# Side-chain changes in a minibinder against a Flavobacterium ABM domain-containing protein

The target was an ABM domain-containing protein from Flavobacterium.

Target sequence: MAIVIKFKHSNFTETKYLEAIKKLQDAGQGNPKGRSYHVCYGNNNEVDILDVWESMEDFEAFGEILIPILNSMEVKLGVPDIQNIFGIIKGY

Starting binder sequence: DEIDDKESISKLFRYLLFLTKVILKEGDKLEYVIEFIEEMLKRYPNNRFARRLYRRLLKREREGDEDKETIMEIVKKAIKEVADD

Predicted starting complex, target first:
């Protein structure tokens, strides 16, 4: 079942986000399997994440790579809001 | 009254089990798991399964008993209790 996940981490700046993206890209995880959509938003001192994943399994596989990266930057992991998706309408 | 959405809470407990596995595999402290549960309880203060899990893990951290297999069993049991409710 496709899911939407929203994260509100602490101590997670735009600079740390960009560094995490680079580390993910270097690990071959820049465009991970099963992530249909990724948004980083908020302000540059504290950003939030909205993801669309095709499954919890795909998200968990990616998380095995991501979580150690975020921990290495002293990002305090937030409790996500995880919900089923009943439909997606894509824009052009 | 939607304080405890069963599907959302179940997914959150599944994520907690996953997070616990990753943290213990990396050799990080149980404290990170406990802090996560504290944040869960801010969102779902009436969830008795999260409160019970919190007390069990906090007791083991205080006593210095952070055996990985025991911690994983405690978290897995909490997930089963949520599913059986």
């Amino acid at each position: 079942m496709a899911i939407v996940i929203k994260f509100k981490h602490s101590n997670f700046t735009e600079t740390k986000y960009l560094e995490a993206i680079k580390k993910l890209q270097d690990a071959g995880q820049g465009n991970p399997k099963g992530r249909s959509y990724h948004v980083c938003y908020g302000n540059n001192n504290e950003v939030d994440i909205l993801d669309v994943w095709e499954s919890m399994e795909d998200f968990e596989a990616f998380g095995e790579i991501l979580i150690p990266i975020l921990n290495s930057m002293e990002v305090k992991l937030g409790v996500p809001d995880i919900q089923n998706i009943f439909g997606i309408i894509k824009g052009y | 009254d939607e304080i405890d959405d069963k599907e959302s809470i179940s997914k959150l407990f599944r994520y907690l089990l996953f997070l616990t596995k990753v943290i213990l595999k990396e050799g990080d402290k149980l404290e990170y798991v406990i802090e996560f549960i504290e944040e869960m309880l801010k969102r779902y203060p009436n969830n008795r399964f999260a409160r019970r899990l919190y007390r069990r893990l906090l007791k083991r951290e205080r006593e210095g008993d952070e055996d990985k297999e025991t911690i994983m069993e405690i978290v897995k049991k909490a997930i089963k209790e949520v599913a059986d409710d």

Binding was never measured, and every structure and outcome described here is a computational prediction.

## L24K

Carrying L24K, the binder formed a stronger predicted interaction with the target than the starting design did. Position 24 lay in a binder loop, where neither leucine nor lysine made lasting contact with the target. Elsewhere, the binder's Glu35 gained a salt bridge to the target's Lys76, while its Leu12, Leu19 and Val22 lost packing against Val79, Ile67 and Pro68, respectively. Any benefit was presumably indirect, and these mixed shifts did not clearly explain it. This candidate became the parent sequence.

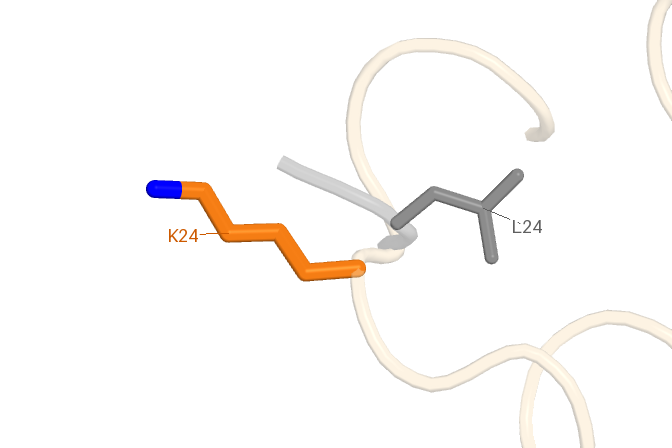
L24K, with no target residue near enough to draw; close-ups show the old side chain in gray, the new one in orange and target residues in blue. These views use one predicted model apiece and draw its polar contacts as dashes; some don't hold up in repeat predictions, and the text doesn't count them.

## K11V

With K11V, the binder's predicted affinity fell sharply. Lys11, in the binder's first helix, had rested against the target's Ile82 and hydrogen-bonded to Asn84, both strand residues. Valine touched Met56, Phe59 and Ile82 but could not form that bond, and the binder's Ser8 also lost its hydrogen bond to the target's Gln83. The added nonpolar contact apparently could not replace a long side chain with a polar tip, and Lys11 was kept.

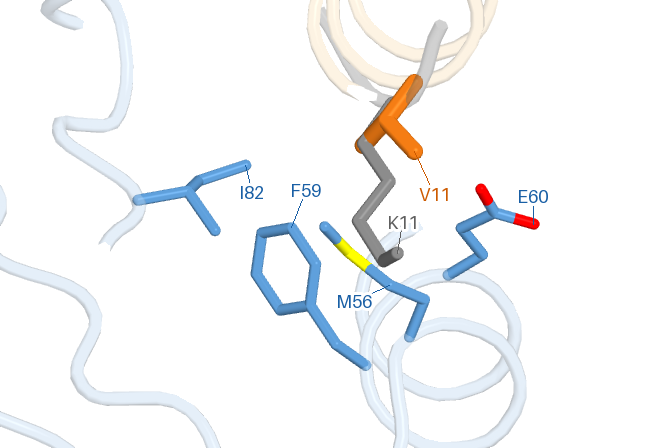
K11V beside target Met56, Phe59, Glu60 and Ile82, with the old binder laid onto the new pose.

## K11G

When K11G was applied, the parent sequence remained the better predicted binder. Glycine only grazed the target's Met56 and Ile82, and the bond to Asn84 was again missing. Removing the side chain probably cost both packing and polar recognition, and glycine also tends to loosen helices. The change was dropped.

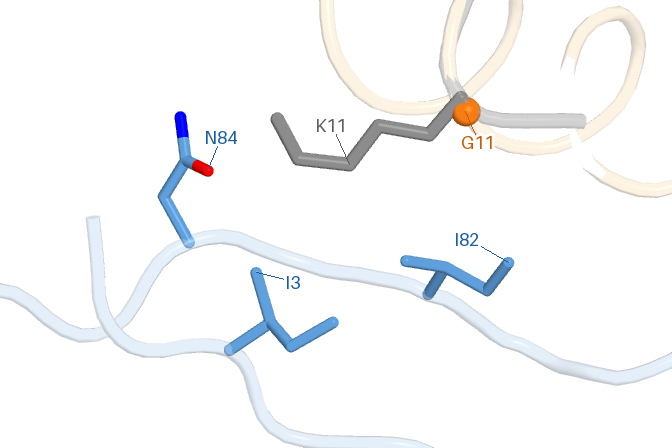
K11G with target Ile3, Ile82 and Asn84.

## Y15L

Once Y15L was introduced, the design became a weaker binder in the model. Tyr15, in the binder's first helix, had spanned the target's Phe7, Phe59 and Pro80. Leucine retained the latter two but no longer reached Phe7. This hydrophobic patch seemed to suit the length and flat face of an aromatic ring, so tyrosine stayed.

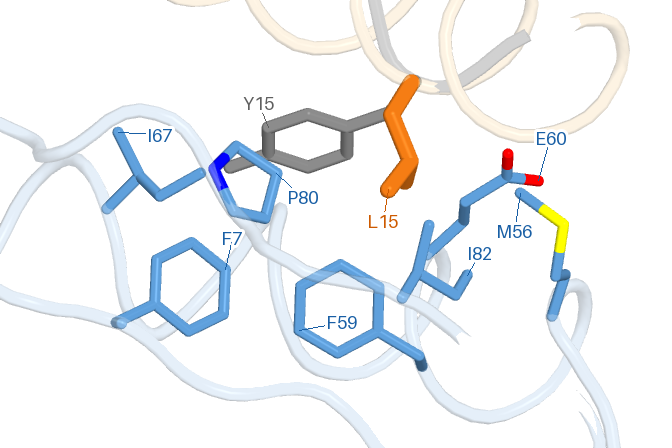
Y15L among target residues including Phe7, Phe59 and Pro80.

## E7D

The net result of E7D was essentially unchanged predicted binding. Aspartate at this site early in the binder's first helix hydrogen-bonded to the target's Asn84, as glutamate had. The carboxylate appeared to serve equally well on a slightly shorter stem. With nothing gained, the parent sequence retained Glu7.

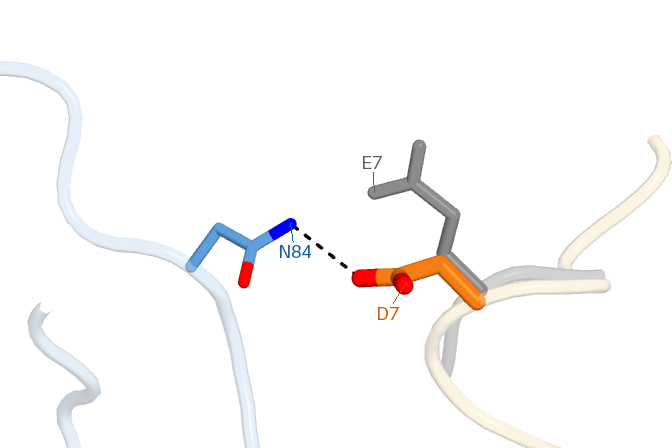
E7D with target Asn84.

## E39K

The calculations suggested that E39K weakened binding. Both glutamate and lysine at this position in the binder's second helix lay against the target's Val79. The binder's Arg43 gained a salt bridge to Asp81, while Ser8 lost its bond to Gln83. A positive charge near the target's Lys76 may have been unfavorable, although the direct contacts did not settle the cause. The change was not adopted.

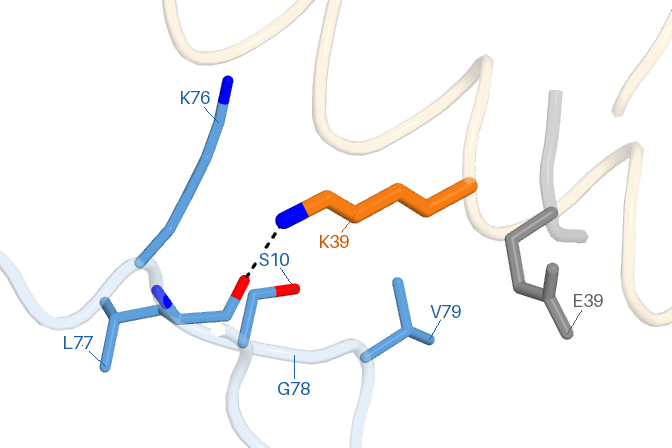
E39K near target Lys76, Leu77, Gly78 and Val79.

## R43Q

Carrying R43Q, the binder had a far weaker predicted interaction than the parent sequence. Arg43, in the binder's second helix, had hydrogen-bonded to the backbone of the target's Val79 and Pro80. With glutamine, the complex could not be modelled reliably, so no new contacts could be assigned. Arginine's reach and its guanidinium group, a good donor to backbone carbonyls, probably anchored this target loop. Arg43 was retained.

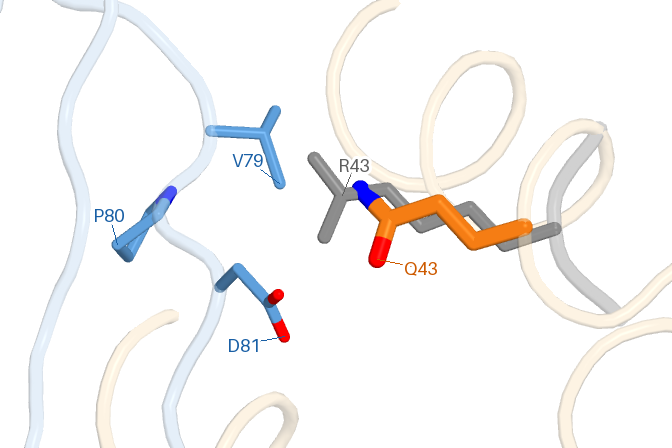
R43Q with target Val79, Pro80 and Asp81.

## L19Y

The binder was next modified by L19Y, and its computed affinity fell. Leu19, in the binder's first helix, had only brushed the target's Ile67 and Leu77. Tyrosine settled against Leu77 and the binder's Tyr32 gained contact with Lys76, but Tyr15 lost the target's Phe7. The bulky ring may have made its own contact at the expense of a neighbor's fit. This candidate was set aside.

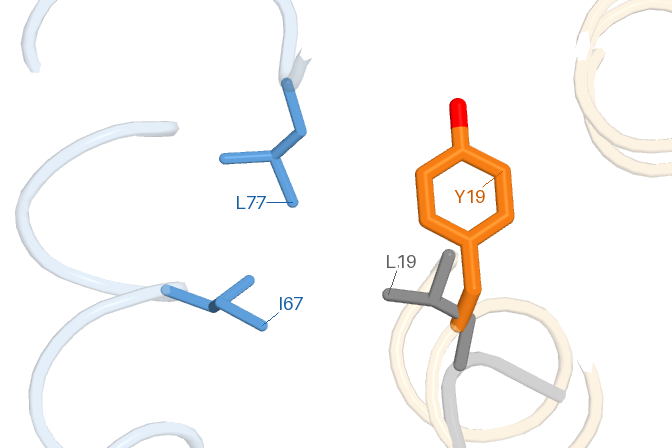
L19Y with target Ile67 and Leu77.

## L12Y

With L12Y in place, the design was predicted to bind less well than the parent sequence. Leu12, in the binder's first helix, had nestled against the target's Pro80 and Ile82. Tyrosine instead contacted Asp81 and Ile82, hydrogen-bonding to the former and to the backbone of the latter. However, the Pro80 contact disappeared, and the binder's Ser8 and Tyr15 lost Gln83 and Phe7, respectively. The new bonds apparently did not repay the disturbed packing, and leucine stayed.

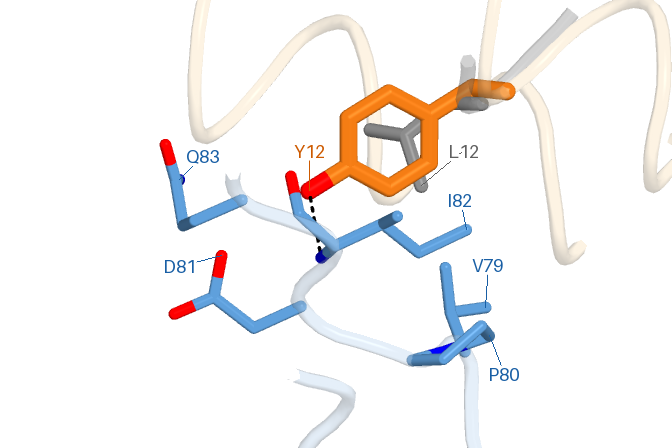
L12Y along the target segment from Val79 to Gln83.

## R43E

Once R43E was introduced, the design became a much weaker predicted binder. As with glutamine, no trustworthy binding arrangement emerged. Glutamate could not donate the hydrogen bonds that the binder's Arg43 had made to the target's Val79 and Pro80 backbone, and nearby Asp81 might have repelled it. Since neutral glutamine had also fared badly, losing arginine was the likelier common cause. The parent sequence stood.

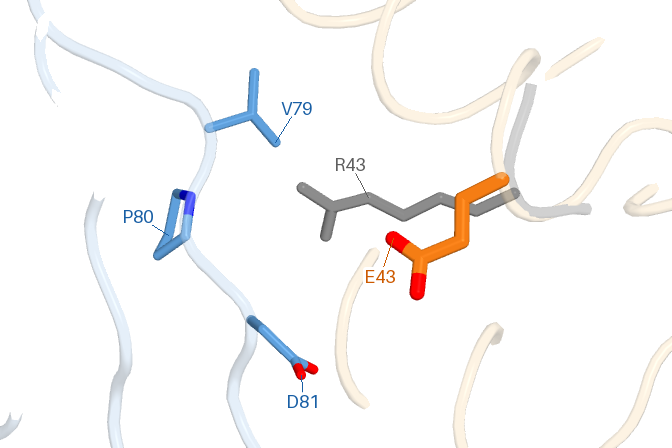
R43E with target Val79, Pro80 and Asp81, the variant laid onto the earlier design's pose.

## L12P

For L12P, the verdict was much poorer predicted binding. Proline kept no persistent contact with the target, giving up leucine's hold on Pro80 and Ile82. The binder's Glu7, Ser8 and Tyr15 also lost their respective target partners Asn84, Gln83 and Phe7. Proline lacks a backbone amide hydrogen and may have distorted the first helix, which would account for losses on both sides of it. The change was discarded.

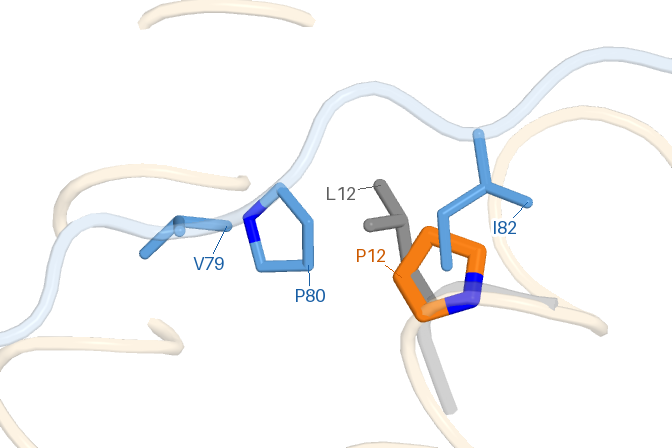
L12P with target Val79, Pro80 and Ile82.

## F18L

The model indicated that F18L strengthened binding. Phe18, in the binder's first helix, had lain along a target helix at Glu60, Gly63, Glu64 and Ile67. Leucine kept all but Glu60, while the binder's Leu12, Leu19 and Val22 regained Val79, Ile67 and Pro68, respectively. A smaller side chain that was still hydrophobic plausibly let the neighboring residues seat more closely. The parent sequence now carried L24K/F18L.

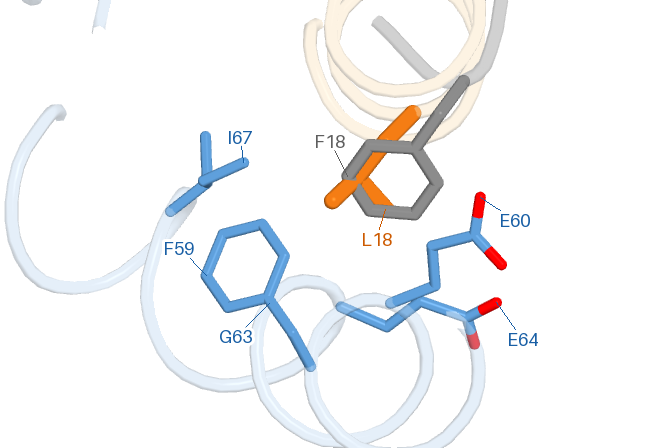
F18L with target Phe59, Glu60, Gly63, Glu64 and Ile67.

## K11E

Carrying K11E, the binder formed a far weaker modelled interaction than the parent sequence. Glutamate touched the target's Met56 and Ile82 but lacked lysine's hydrogen bond to Asn84. Other contacts shifted in both directions, with the binder's Ser8 again losing Gln83. An acid was probably unwelcome near the target's Glu57 and Glu60, but the loss common to valine, glycine and glutamate was the Asn84 bond. Lys11 remained.

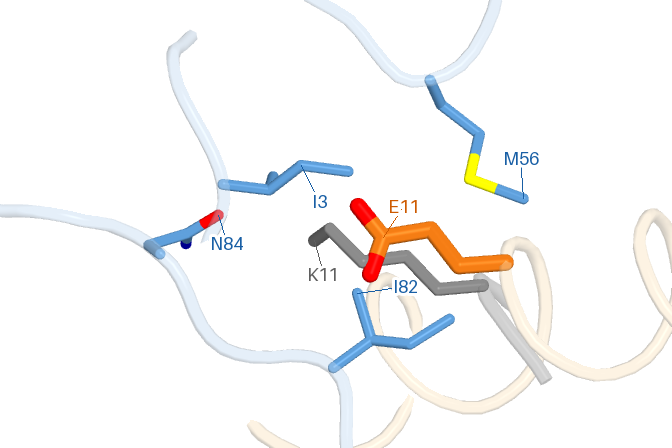
K11E with target Ile3, Met56, Ile82 and Asn84.

## F36I

Through F36I the binder lost an aromatic ring, and its predicted affinity held about steady. Phe36, in the binder's second helix, had covered the target's Val79 and Pro80, whereas isoleucine reached only Val79. The binder's Leu12 and Val22 also slipped from Val79 and Pro68, respectively. Hydrophobic cover of Val79 from position 36 seemed sufficient, but the change offered no advantage and was not kept.

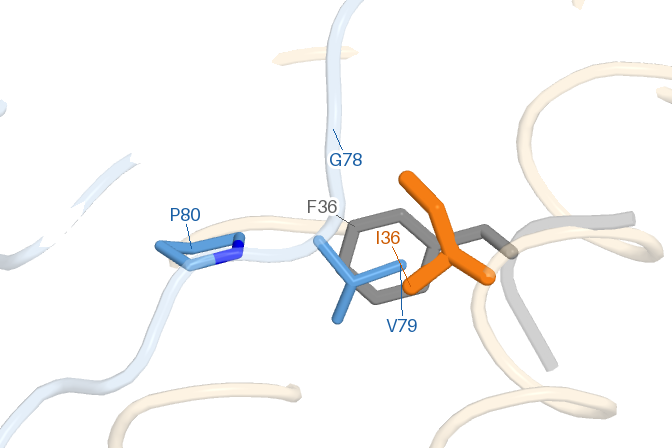
F36I with target Gly78, Val79 and Pro80.

## L19S

When L19S was applied, the candidate outperformed the parent sequence in predicted binding. The binder's Leu19 had by now been resting against the target's Ile67; serine contacted Leu77 instead. The binder's Val22 gained Asn71, while Ser8 lost Gln83 and Leu18 lost Gly63. Tyrosine had also reached Leu77 yet fared worse, so that contact alone was no explanation. Serine's small size more likely let the end of the helix settle differently. The parent sequence became L24K/F18L/L19S.

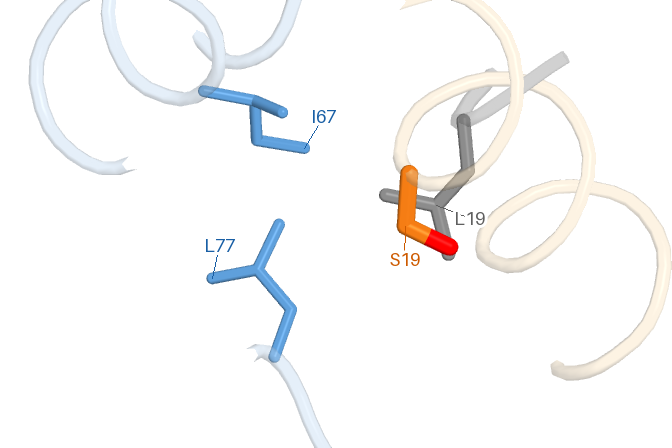
L19S with target Ile67 and Leu77.

## L18T

Once L18T was introduced, the design became a weaker binder by prediction. In the current parent sequence, Leu18 lay against the target's Glu60, Glu64 and Ile67. Threonine kept the latter two and added a hydrogen bond to Glu64, but lost Glu60. Considered alongside phenylalanine, this suggested a preference for a medium-sized nonpolar residue, with threonine perhaps too short, too polar or less suited to a helix. Leu18 was retained.

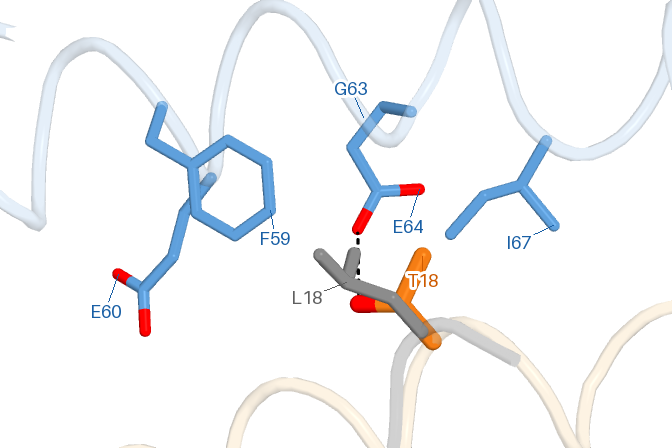
L18T with target Phe59, Glu60, Gly63, Glu64 and Ile67.

## L12N

The overall effect of L12N was far poorer computed binding. Where the binder's Leu12 had fitted against the target's Pro80 and Ile82, asparagine merely skimmed these residues and Val79. The binder's Val22 gained a backbone hydrogen bond with Asn71 and Arg43 touched Asp81, but Tyr32 lost its bond to the Leu77 backbone. An amide was probably a poor match for this nonpolar surface. Like tyrosine and proline, it failed to preserve the packing against Pro80, and it was rejected.

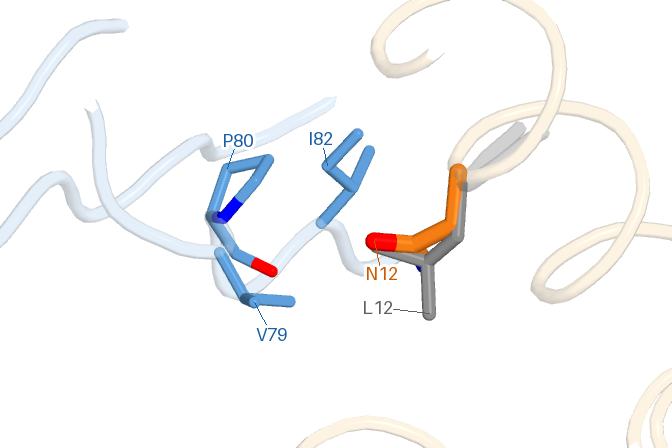
L12N with target Val79, Pro80 and Ile82.

## The resulting design

The best design carried L24K/F18L/L19S. It was predicted to bind far better than the starting design, and its interface was modelled with confidence.

Final binder sequence: DEIDDKESISKLFRYLLLSTKVIKKEGDKLEYVIEFIEEMLKRYPNNRFARRLYRRLLKREREGDEDKETIMEIVKKAIKEVADD

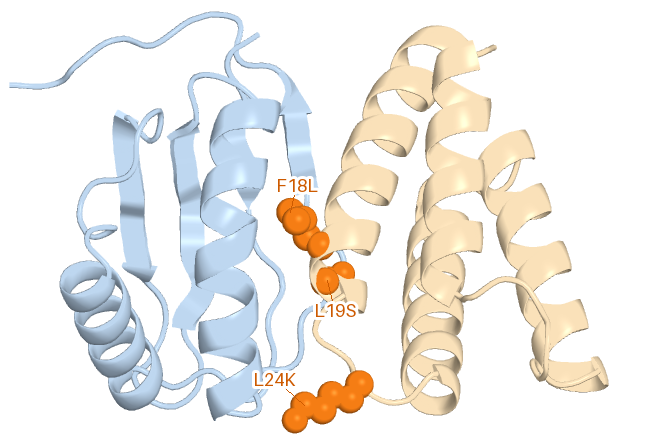
The whole final complex, with the target in pale blue, the binder in pale orange and the side chains changed from the start as orange spheres.

## What this target wants from a binder

The predictions favored keeping the binder's Arg43 as a long hydrogen-bond donor to the target's Val79 and Pro80 backbone, and Lys11 to cross Met56 and Ile82 and bond to Asn84. Between these polar anchors, they favored leucine at binder position 12 against Pro80 and Ile82, and the Tyr15 ring against Phe7, Phe59 and Pro80.

Further along the binder's first helix, moderate size was preferred: leucine at 18 against the target helix bearing Glu64 and Ile67, and small serine at 19 beside Leu77. Lysine was favored at 24, apparently indirectly. Position 7 accepted either acid, and position 36 either phenylalanine or isoleucine. The final model also paired the binder's Arg14 with the target's Glu57 and Glu60, Lys21 with Glu64, and Glu35 with Lys76, although those binder positions were never varied.

The predictions argued against replacing Lys11 or Arg43, putting proline or a polar group at 12, shrinking Tyr15, placing a bulky ring at 18 or 19, and reversing the charge at 39. They also gave little reason to trade a well-fitted hydrophobic side chain for a new hydrogen bond, an exchange that lowered computed affinity at both 12 and 18.